# Fitting a helical minibinder to a Cytophagales protein surface

How can a pair of helices grip a surface made mostly of loops? This site, on a carboxypeptidase regulatory-like domain-containing protein from Cytophagales, mixes methionines and aromatic rings with charged side chains and exposed backbone. A binder must cover the greasy patches while finding partners for the polar groups it buries.

Target sequence: MKHLFIPILVFFVISCKSMQAQKIEQGITGTVRWYEGNMMPGPDTKTNEGQAVEREIHIYELVTMQAAHREGELYKDVPSKLVTTIMTDRSGNFSVSLPPGRYSLFTKEEDGLFANTFDGEGNINPVTVKEGKVTEVKININYKAYY

Starting binder: SLKLIKRNLIKAEIHIMEAENHATRGKRRLKKIEKEEPHNGKKGEEEKEERKENLIKHTIQHVLYHIAMALFYILLALYIYLEEQ

Here is the predicted structure of the unmutated complex.
């Protein structure tokens, strides 16, 4: 009886350590922070670093603002291929392995998809993944903040 | 070149979108402030009015900044076009 429990315990420890120690060699890693309320400079302005949040991240093949359908500050239709989705953890962190390529990142919000950065070609939240490299990003969800 | 003209027009479009975003946020926040009940009587009313004035000022500043940047990129695209004639 005692000898049977020892092998089972070692197996669980190895499994937990493997899951906990997961590192990516190629893809995207980053953070998501939520911003809302008064962000304007002034005597009543509070310091606000944003809140770490759990959010669903939708990763599409690269797409332009001209091709996607936006209503207000949220995208309602993204015509490129959805490659994968991933959740941030409680600290707002995420990592995902991806093939080399160019991607557009959105966060899933109640009424649509949010993205707030663009390059000179109009690509939405563009991220390039190079072979054997991890690209780091910072995502700030700020459509309910005012400055 | 046509590529450079297109890139500058896209940058102008992005700034126009940001101006619209700031205007929309400003209008929504002002509406929320208007619905708030002032606290502490007359002092609370003065604080509410100050917050509205500050919000309007900063909203206009952000909108004007982005409009100016959009105009800059449009004029740069026009300059490149005229130099290539």
């Amino acid at each position: 009886m005692k000898h049977l429990f020892i092998p089972i315990l070692v197996f669980f420890v190895i499994s937990c350590k493997s899951m906990q120690a997961q590192k990516i060699e190629q893809g995207i890693t980053g953070t998501v922070r939520w911003y809302e309320g008064n962000m304007m400079p002034g005597p009543d302005t509070k310091t606000n670093e944003g809140q770490a949040v759990e959010r669903e991240i939708h990763i599409y093949e690269l797409v332009t603002m001209q091709a996607a359908h936006r209503e207000g500050e949220l995208y309602k239709d993204v015509p490129s291929k959805l490659v994968t989705t991933i959740m941030t953890d409680r600290s707002g962190n995420f990592s995902v392995s991806l093939p080399p390529g160019r991607y557009s990142l959105f966060t899933k919000e109640e009424d649509g998809l949010f993205a707030n950065t663009f390059d000179g070609e109009g690509n939405i939240n563009p991220v390039t993944v190079k072979e054997g490299k991890v690209t780091e990003v910072k995502i700030n969800i700020n459509y309910k903040a005012y400055y | 070149s046509l590529k450079l003209i297109k890139r500058n027009l896209i940058k102008a479009e992005i700034h126009i979108m940001e101006a619209e975003n700031h205007a929309t946020r400003g209008k929504r926040r002002l509406k929320k402030i208007e619905k708030e009940e002032p606290h502490n009587g007359k002092k609370g009313e003065e604080e509410k009015e100050e917050r509205k004035e500050n919000l309007i000022k900063h909203t206009i500043q952000h909108v004007l900044y982005h409009i100016a940047m959009a105009l800059f990129y449009i004029l740069l695209a026009l300059y490149i076009y005229l130099e290539e004639q």

The structures and outcomes here all come from computer prediction, with nothing measured at the bench. Each step mutates the template, the best binder so far, and is compared with it.

## Step 1: I10Y's neighborhood and R25

The mutations are I10→Y/E13→D/I14→V/R25→L, all in helix 1. On the target, I10 touches E121, E13 meets M65 and Q66, I14 covers M65 and F118, and R25 forms a salt bridge with E73.

Predicted binding is far weaker, and no reliable complex emerges. Leucine cannot keep the salt bridge, but any of the four could be responsible.

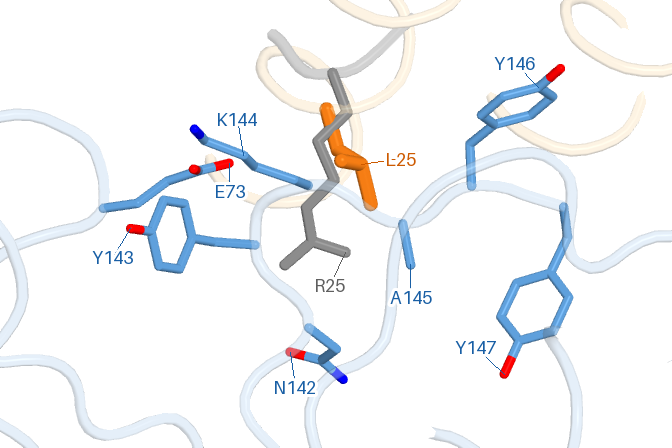
R25→L near target E73 and Y147, with the old side chain gray, the new one orange and target residues blue. The close-ups each come from a single predicted structure, whose polar contacts are dashed; some don't hold up in repeat predictions, and the text doesn't count them.

## Step 2: Positions 10, 20 and 58

In I10→P/E20→R/H58→K, the original residues touch target E121, R70 (faintly) and M40, respectively.

The model cannot place this binder with confidence, and predicted binding falls sharply. Proline may distort helix 1, and the new arginine may repel target R70.

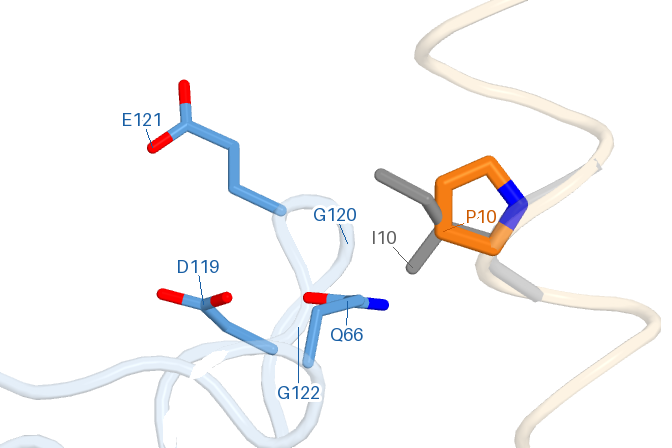
I10→P near target G120 and E121, overlaid on the template's pose.

## Step 3: Positions 7, 25 and 62

R7→K/R25→M/H62→I replaces two arginines, paired with target E121 and E73, and a histidine resting on target Y147.

Predicted binding is much weaker, with no dependable pose. Methionine has reach but no charge to offer E73, a plausible cause among three changes.

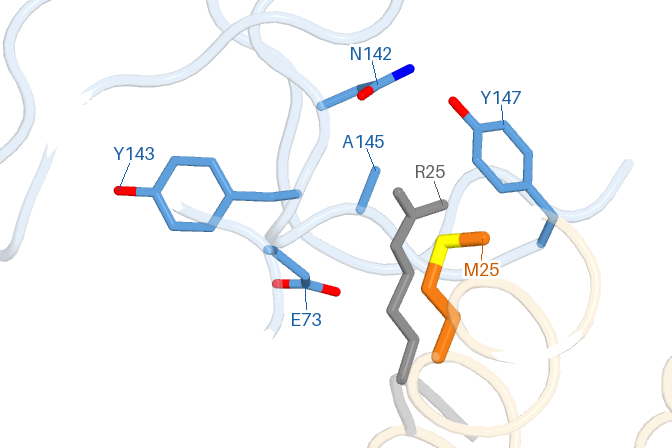
R25→M near target E73, N142 and Y147.

## Step 4: Positions 7, 13, 14 and 17

R7→L/E13→T/I14→V/M17→F alters the partner of target E121 and three residues around target M65. I14 and M17 also cover target F118, and M17 touches target R70.

The result is far weaker predicted binding and an uncertain pose. A shorter valine beside a rigid ring may fit this hydrophobic patch poorly.

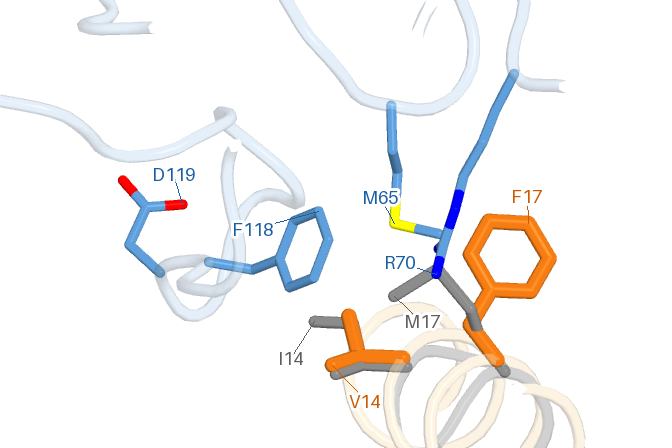
M17→F and I14→V beside target M65, R70 and F118.

## Step 5: Position 29

R29→E reverses the charge of a residue that packs against target Y146 and hydrogen-bonds to it.

Predicted binding becomes much stronger, and this is the new template. E29 keeps only the packing, but binder R25 gains a hydrogen bond to target Y147, while binder R28 now lies against target K144 and bonds to its backbone. An acid probably eases the crowding of positive charge here, helping both arginines settle.

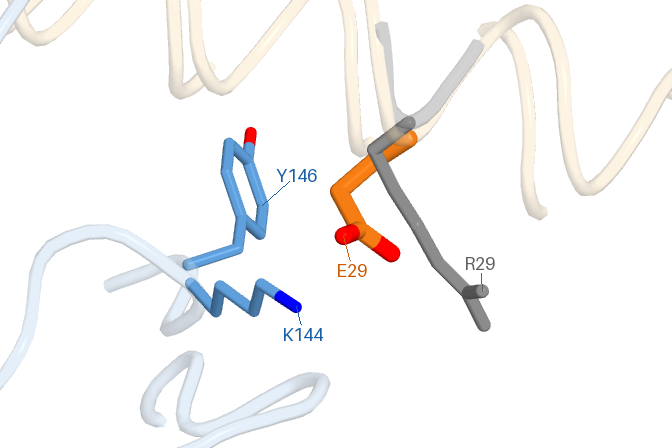
R29→E beside target K144 and Y146.

## Step 6: Positions 13, 29 and 58

Next comes E13→Q/E29→Y/H58→Q. On the target, E13 contacts M65 and Q66, E29 touches Y146, and H58 lies against M40, Y146 and Y147.

Predicted binding weakens. Q13 and Y29 preserve their contacts, while Q58 retains only target M40. Binder R28 leaves target K144 and A145 for a salt bridge with target E73, perhaps because the neighboring acid is gone.

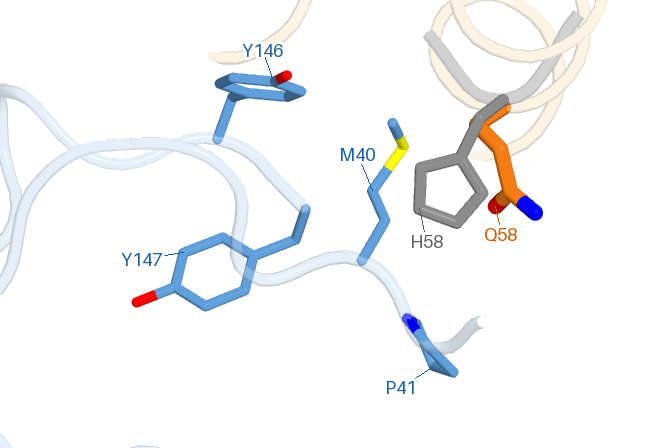
H58→Q near target M40, Y146 and Y147.

## Step 7: Positions 10, 24, 58 and 84

In I10→T/T24→S/H58→N/E84→D, I10 starts against target E121 and H58 against target M40, Y146 and Y147. T24 and E84 make no lasting target contact.

Stronger predicted binding makes this the template. T10 touches target G120 and E121, and binder K11 also reaches G120. N58 keeps only target M40, and the binder loses hydrogen bonds to target Y146 and Y147. Small, polar threonine may suit the acidic loop, though its contribution is not isolated.

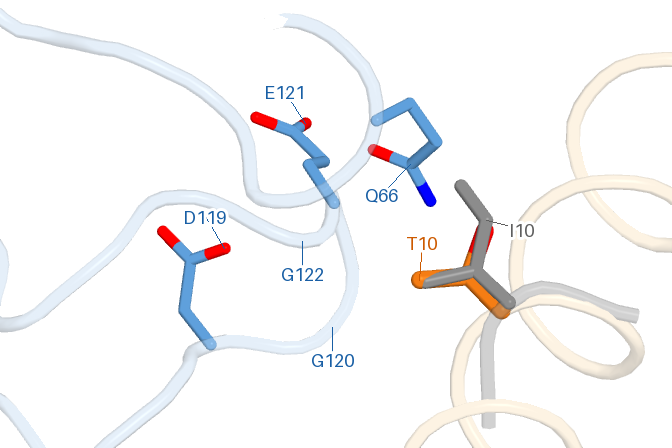
I10→T beside target G120 and E121.

## Step 8: Position 29

E29→L puts a hydrophobic side chain where glutamate rests on target Y146.

This single mutation leaves predicted binding far weaker. L29 still touches Y146, and binder R25 gains contacts with target N142 and Y143, but binder R28 loses its packing on target K144 and its bond to the A145 backbone. Removing the original positive charge thus seems insufficient: the carboxylate itself probably helps position R28.

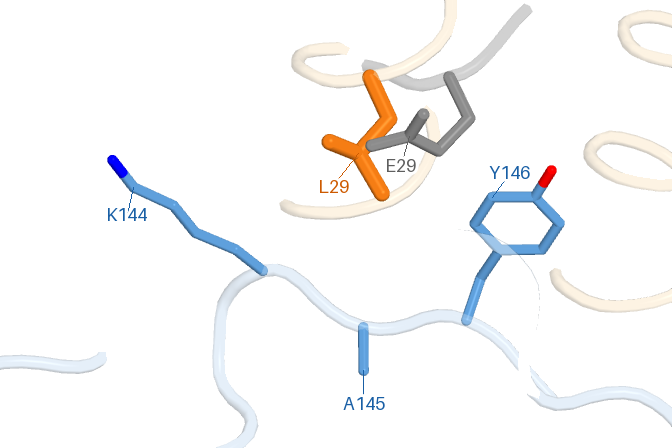
E29→L beside target K144, A145 and Y146.

## Step 9: Positions 13, 14, 18 and 55

The mutations are E13→Q/I14→V/E18→D/L55→N. On the target, E13 meets M65 and Q66, I14 covers M65 and F118, E18 grazes N116, and L55 leans on Y146.

Predicted binding drops steeply. Q13 and V14 keep their partners, D18 has none, and N55 only brushes target Y147. Binder N58 gains Y147, but R28 again slips from target K144 and A145. Losing the leucine against target Y146 may loosen this region.

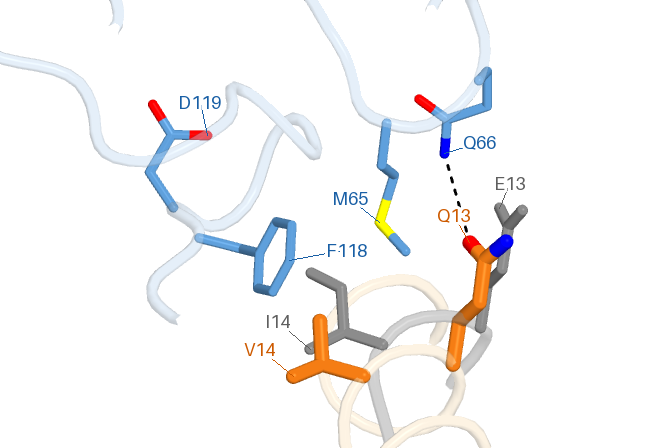
I14→V and E13→Q near target M65, Q66 and F118.

## Step 10: Positions 53, 62 and 64

E53→K/H62→L/L64→A changes helix 2. Only H62 steadily contacts the target, packing against Y147 and bonding to its backbone.

Predicted binding is stronger, and all three mutations enter the template. L62 keeps the packing without the hydrogen bond. Binder N58 gains target Y147 and R25 bonds to the target N142 backbone, while K11 eases off target G120. Leucine may suit the tyrosine ring, although the other two mutations could act indirectly.

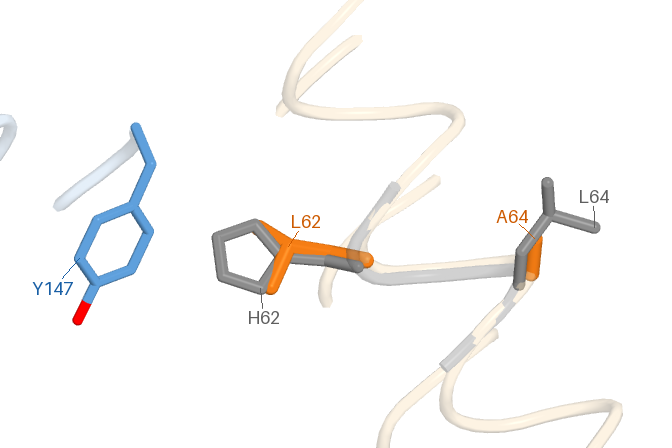
H62→L and L64→A, shown with target Y147.

## Step 11: Positions 7, 14, 20 and 28

In R7→G/I14→L/E20→R/R28→K, R7 touches target G120, I14 covers target M65 and F118, and E20 pairs with target R70. R28 bonds to the target backbone at Y143, K144 and A145.

No convincing pose survives, and predicted binding is far weaker. Possible reasons include repulsion from R70 and lysine's inability to reproduce arginine's spread of hydrogen bonds.

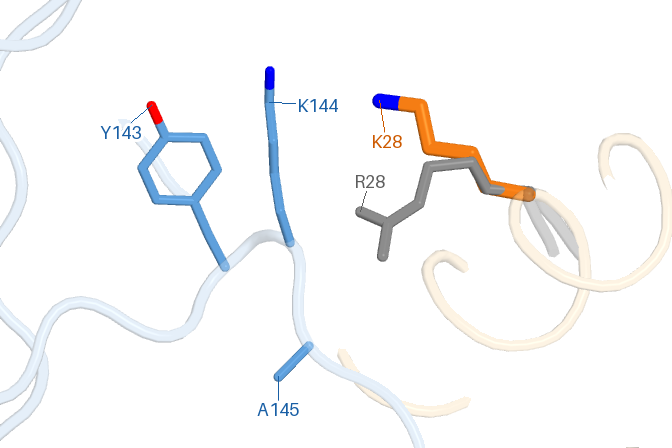
R28→K near target Y143, K144 and A145, overlaid on the template's pose.

## Step 12: Positions 11, 18 and 25

K11→E/E18→Q/R25→W replaces two residues that skim target G120 and N116, plus the arginine linking target E73 and N142.

Predicted binding is again much weaker, and the placement is unreliable. The likeliest cause is tryptophan, a bulky, neutral substitute in a polar network.

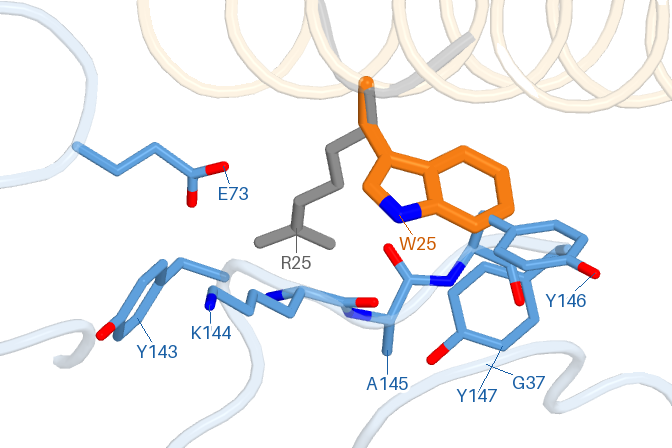
R25→W near target E73 and Y143, overlaid on the template's pose.

## Step 13: Position 62

L62→M exchanges the leucine on target Y147 for a more flexible hydrophobe.

Predicted binding is about the same, so the template stays. M62 only grazes Y147, and binder R25 loses its bond to the target N142 backbone. Neither loss appears costly.

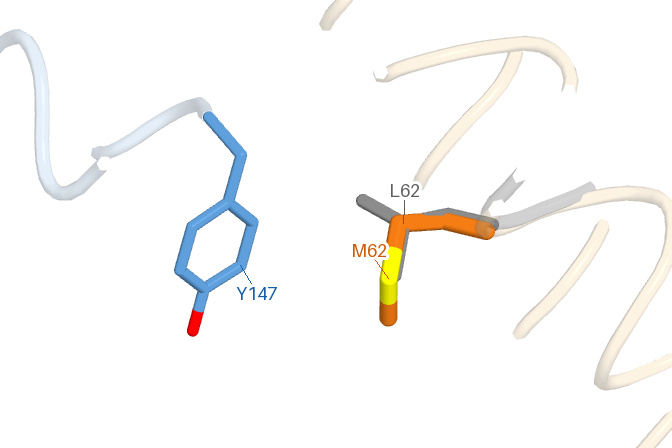
L62→M beside target Y147.

## Step 14: Positions 18, 25, 55 and 62

With E18→P/R25→G/L55→K/L62→I, the affected target contacts are N116 (faint), E73 and N142, Y146, and Y147, respectively.

Predicted binding weakens greatly, leaving no trustworthy pose. Proline and glycine both tend to destabilize helices, so the fold may suffer along with the contacts.

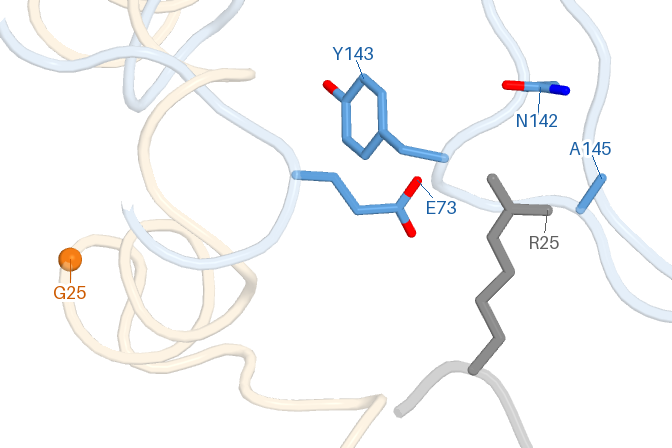
R25→G near target E73 and N142, overlaid on the template's pose.

## Step 15: Position 7

R7→I removes the charge from a residue lying against target G120.

Predicted binding is essentially unchanged, and the template keeps R7. Isoleucine touches G120 too, suggesting that simple packing suffices here.

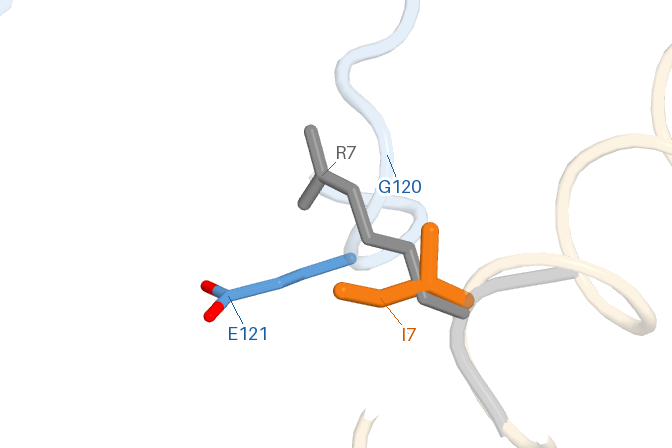
R7→I near target G120 and E121.

## Step 16: Positions 17, 25, 28 and 29

M17→I/R25→Y/R28→Y/E29→D changes the residue covering target M65, R70 and F118, both arginines along target N142 to A145, and the acid on target Y146.

Far weaker predicted binding follows, without a credible pose. Tyrosines probably cannot replace the arginines' charge and multiple hydrogen bonds. The shorter acid cannot be judged separately.

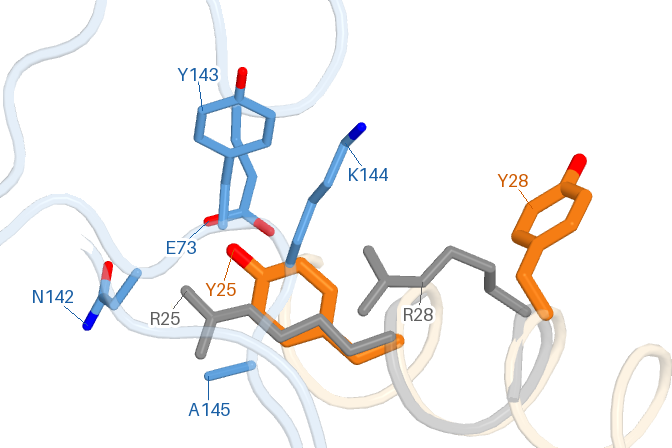
R28→Y and R25→Y near target E73 and N142 to A145, overlaid on the template's pose.

## Step 17: Position 11

K11→H replaces a lysine in marginal contact with target G120.

Predicted binding holds about level, and the template is retained. Histidine's contact is equally faint, consistent with a peripheral position.

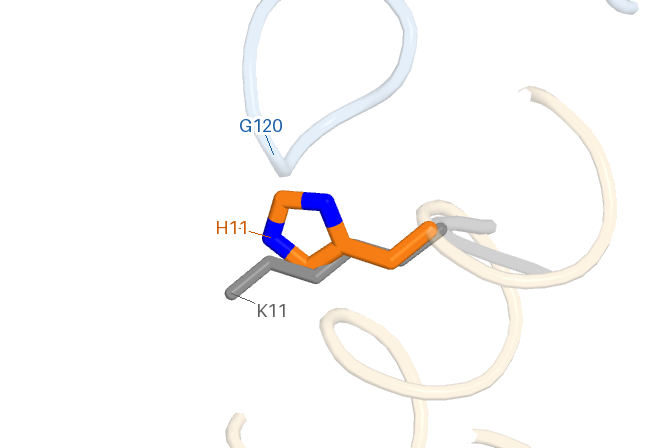
K11→H near target G120.

## What this target wants

The best design is the template from step 10, which also carries the mutations of steps 5 and 7. Its modelled interface is confident, and its predicted binding is far stronger than the starting binder's.

Final binder: SLKLIKRNLTKAEIHIMEAENHASRGKRELKKIEKEEPHNGKKGEEEKEERKKNLIKNTIQLVAYHIAMALFYILLALYIYLEDQ

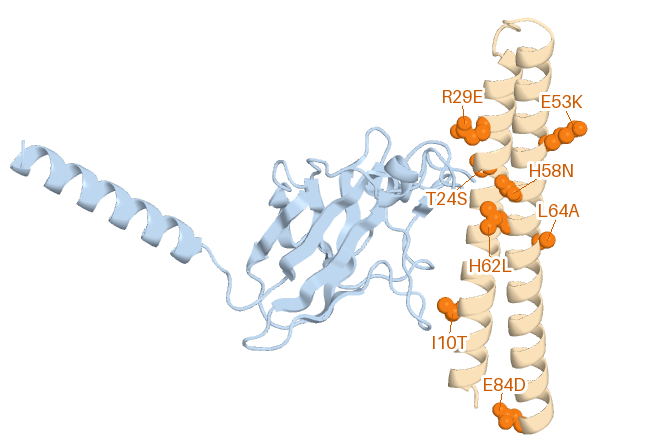
The final complex, with the target pale blue, the binder pale orange and side chains that differ from the start as orange spheres.

The predictions favor a hydrophobic center with polar anchors beside it. Binder I14 and M17 cover target M65 and F118, while E13 bonds to target Q66, and E20 and N21 engage target R70. Small, polar T10 meets the target loop at G120 and E121.

Further along helix 1, they favor arginines at 25 and 28, holding target E73 and the backbone from N142 to A145. Every variant replacing either loses its pose, though always alongside other mutations. The clearest single preference is glutamate at 29, over both arginine and leucine. On helix 2, L55 covers target Y146, N58 meets target M40 and Y147, and position 62 accepts leucine or methionine.

Binder positions 7 and 11 tolerate the single substitutions tried. The predictions argue against losing the acid at 29 and, less directly, against removing the anchoring arginines, placing positive charge opposite target R70, or putting proline or glycine into helix 1.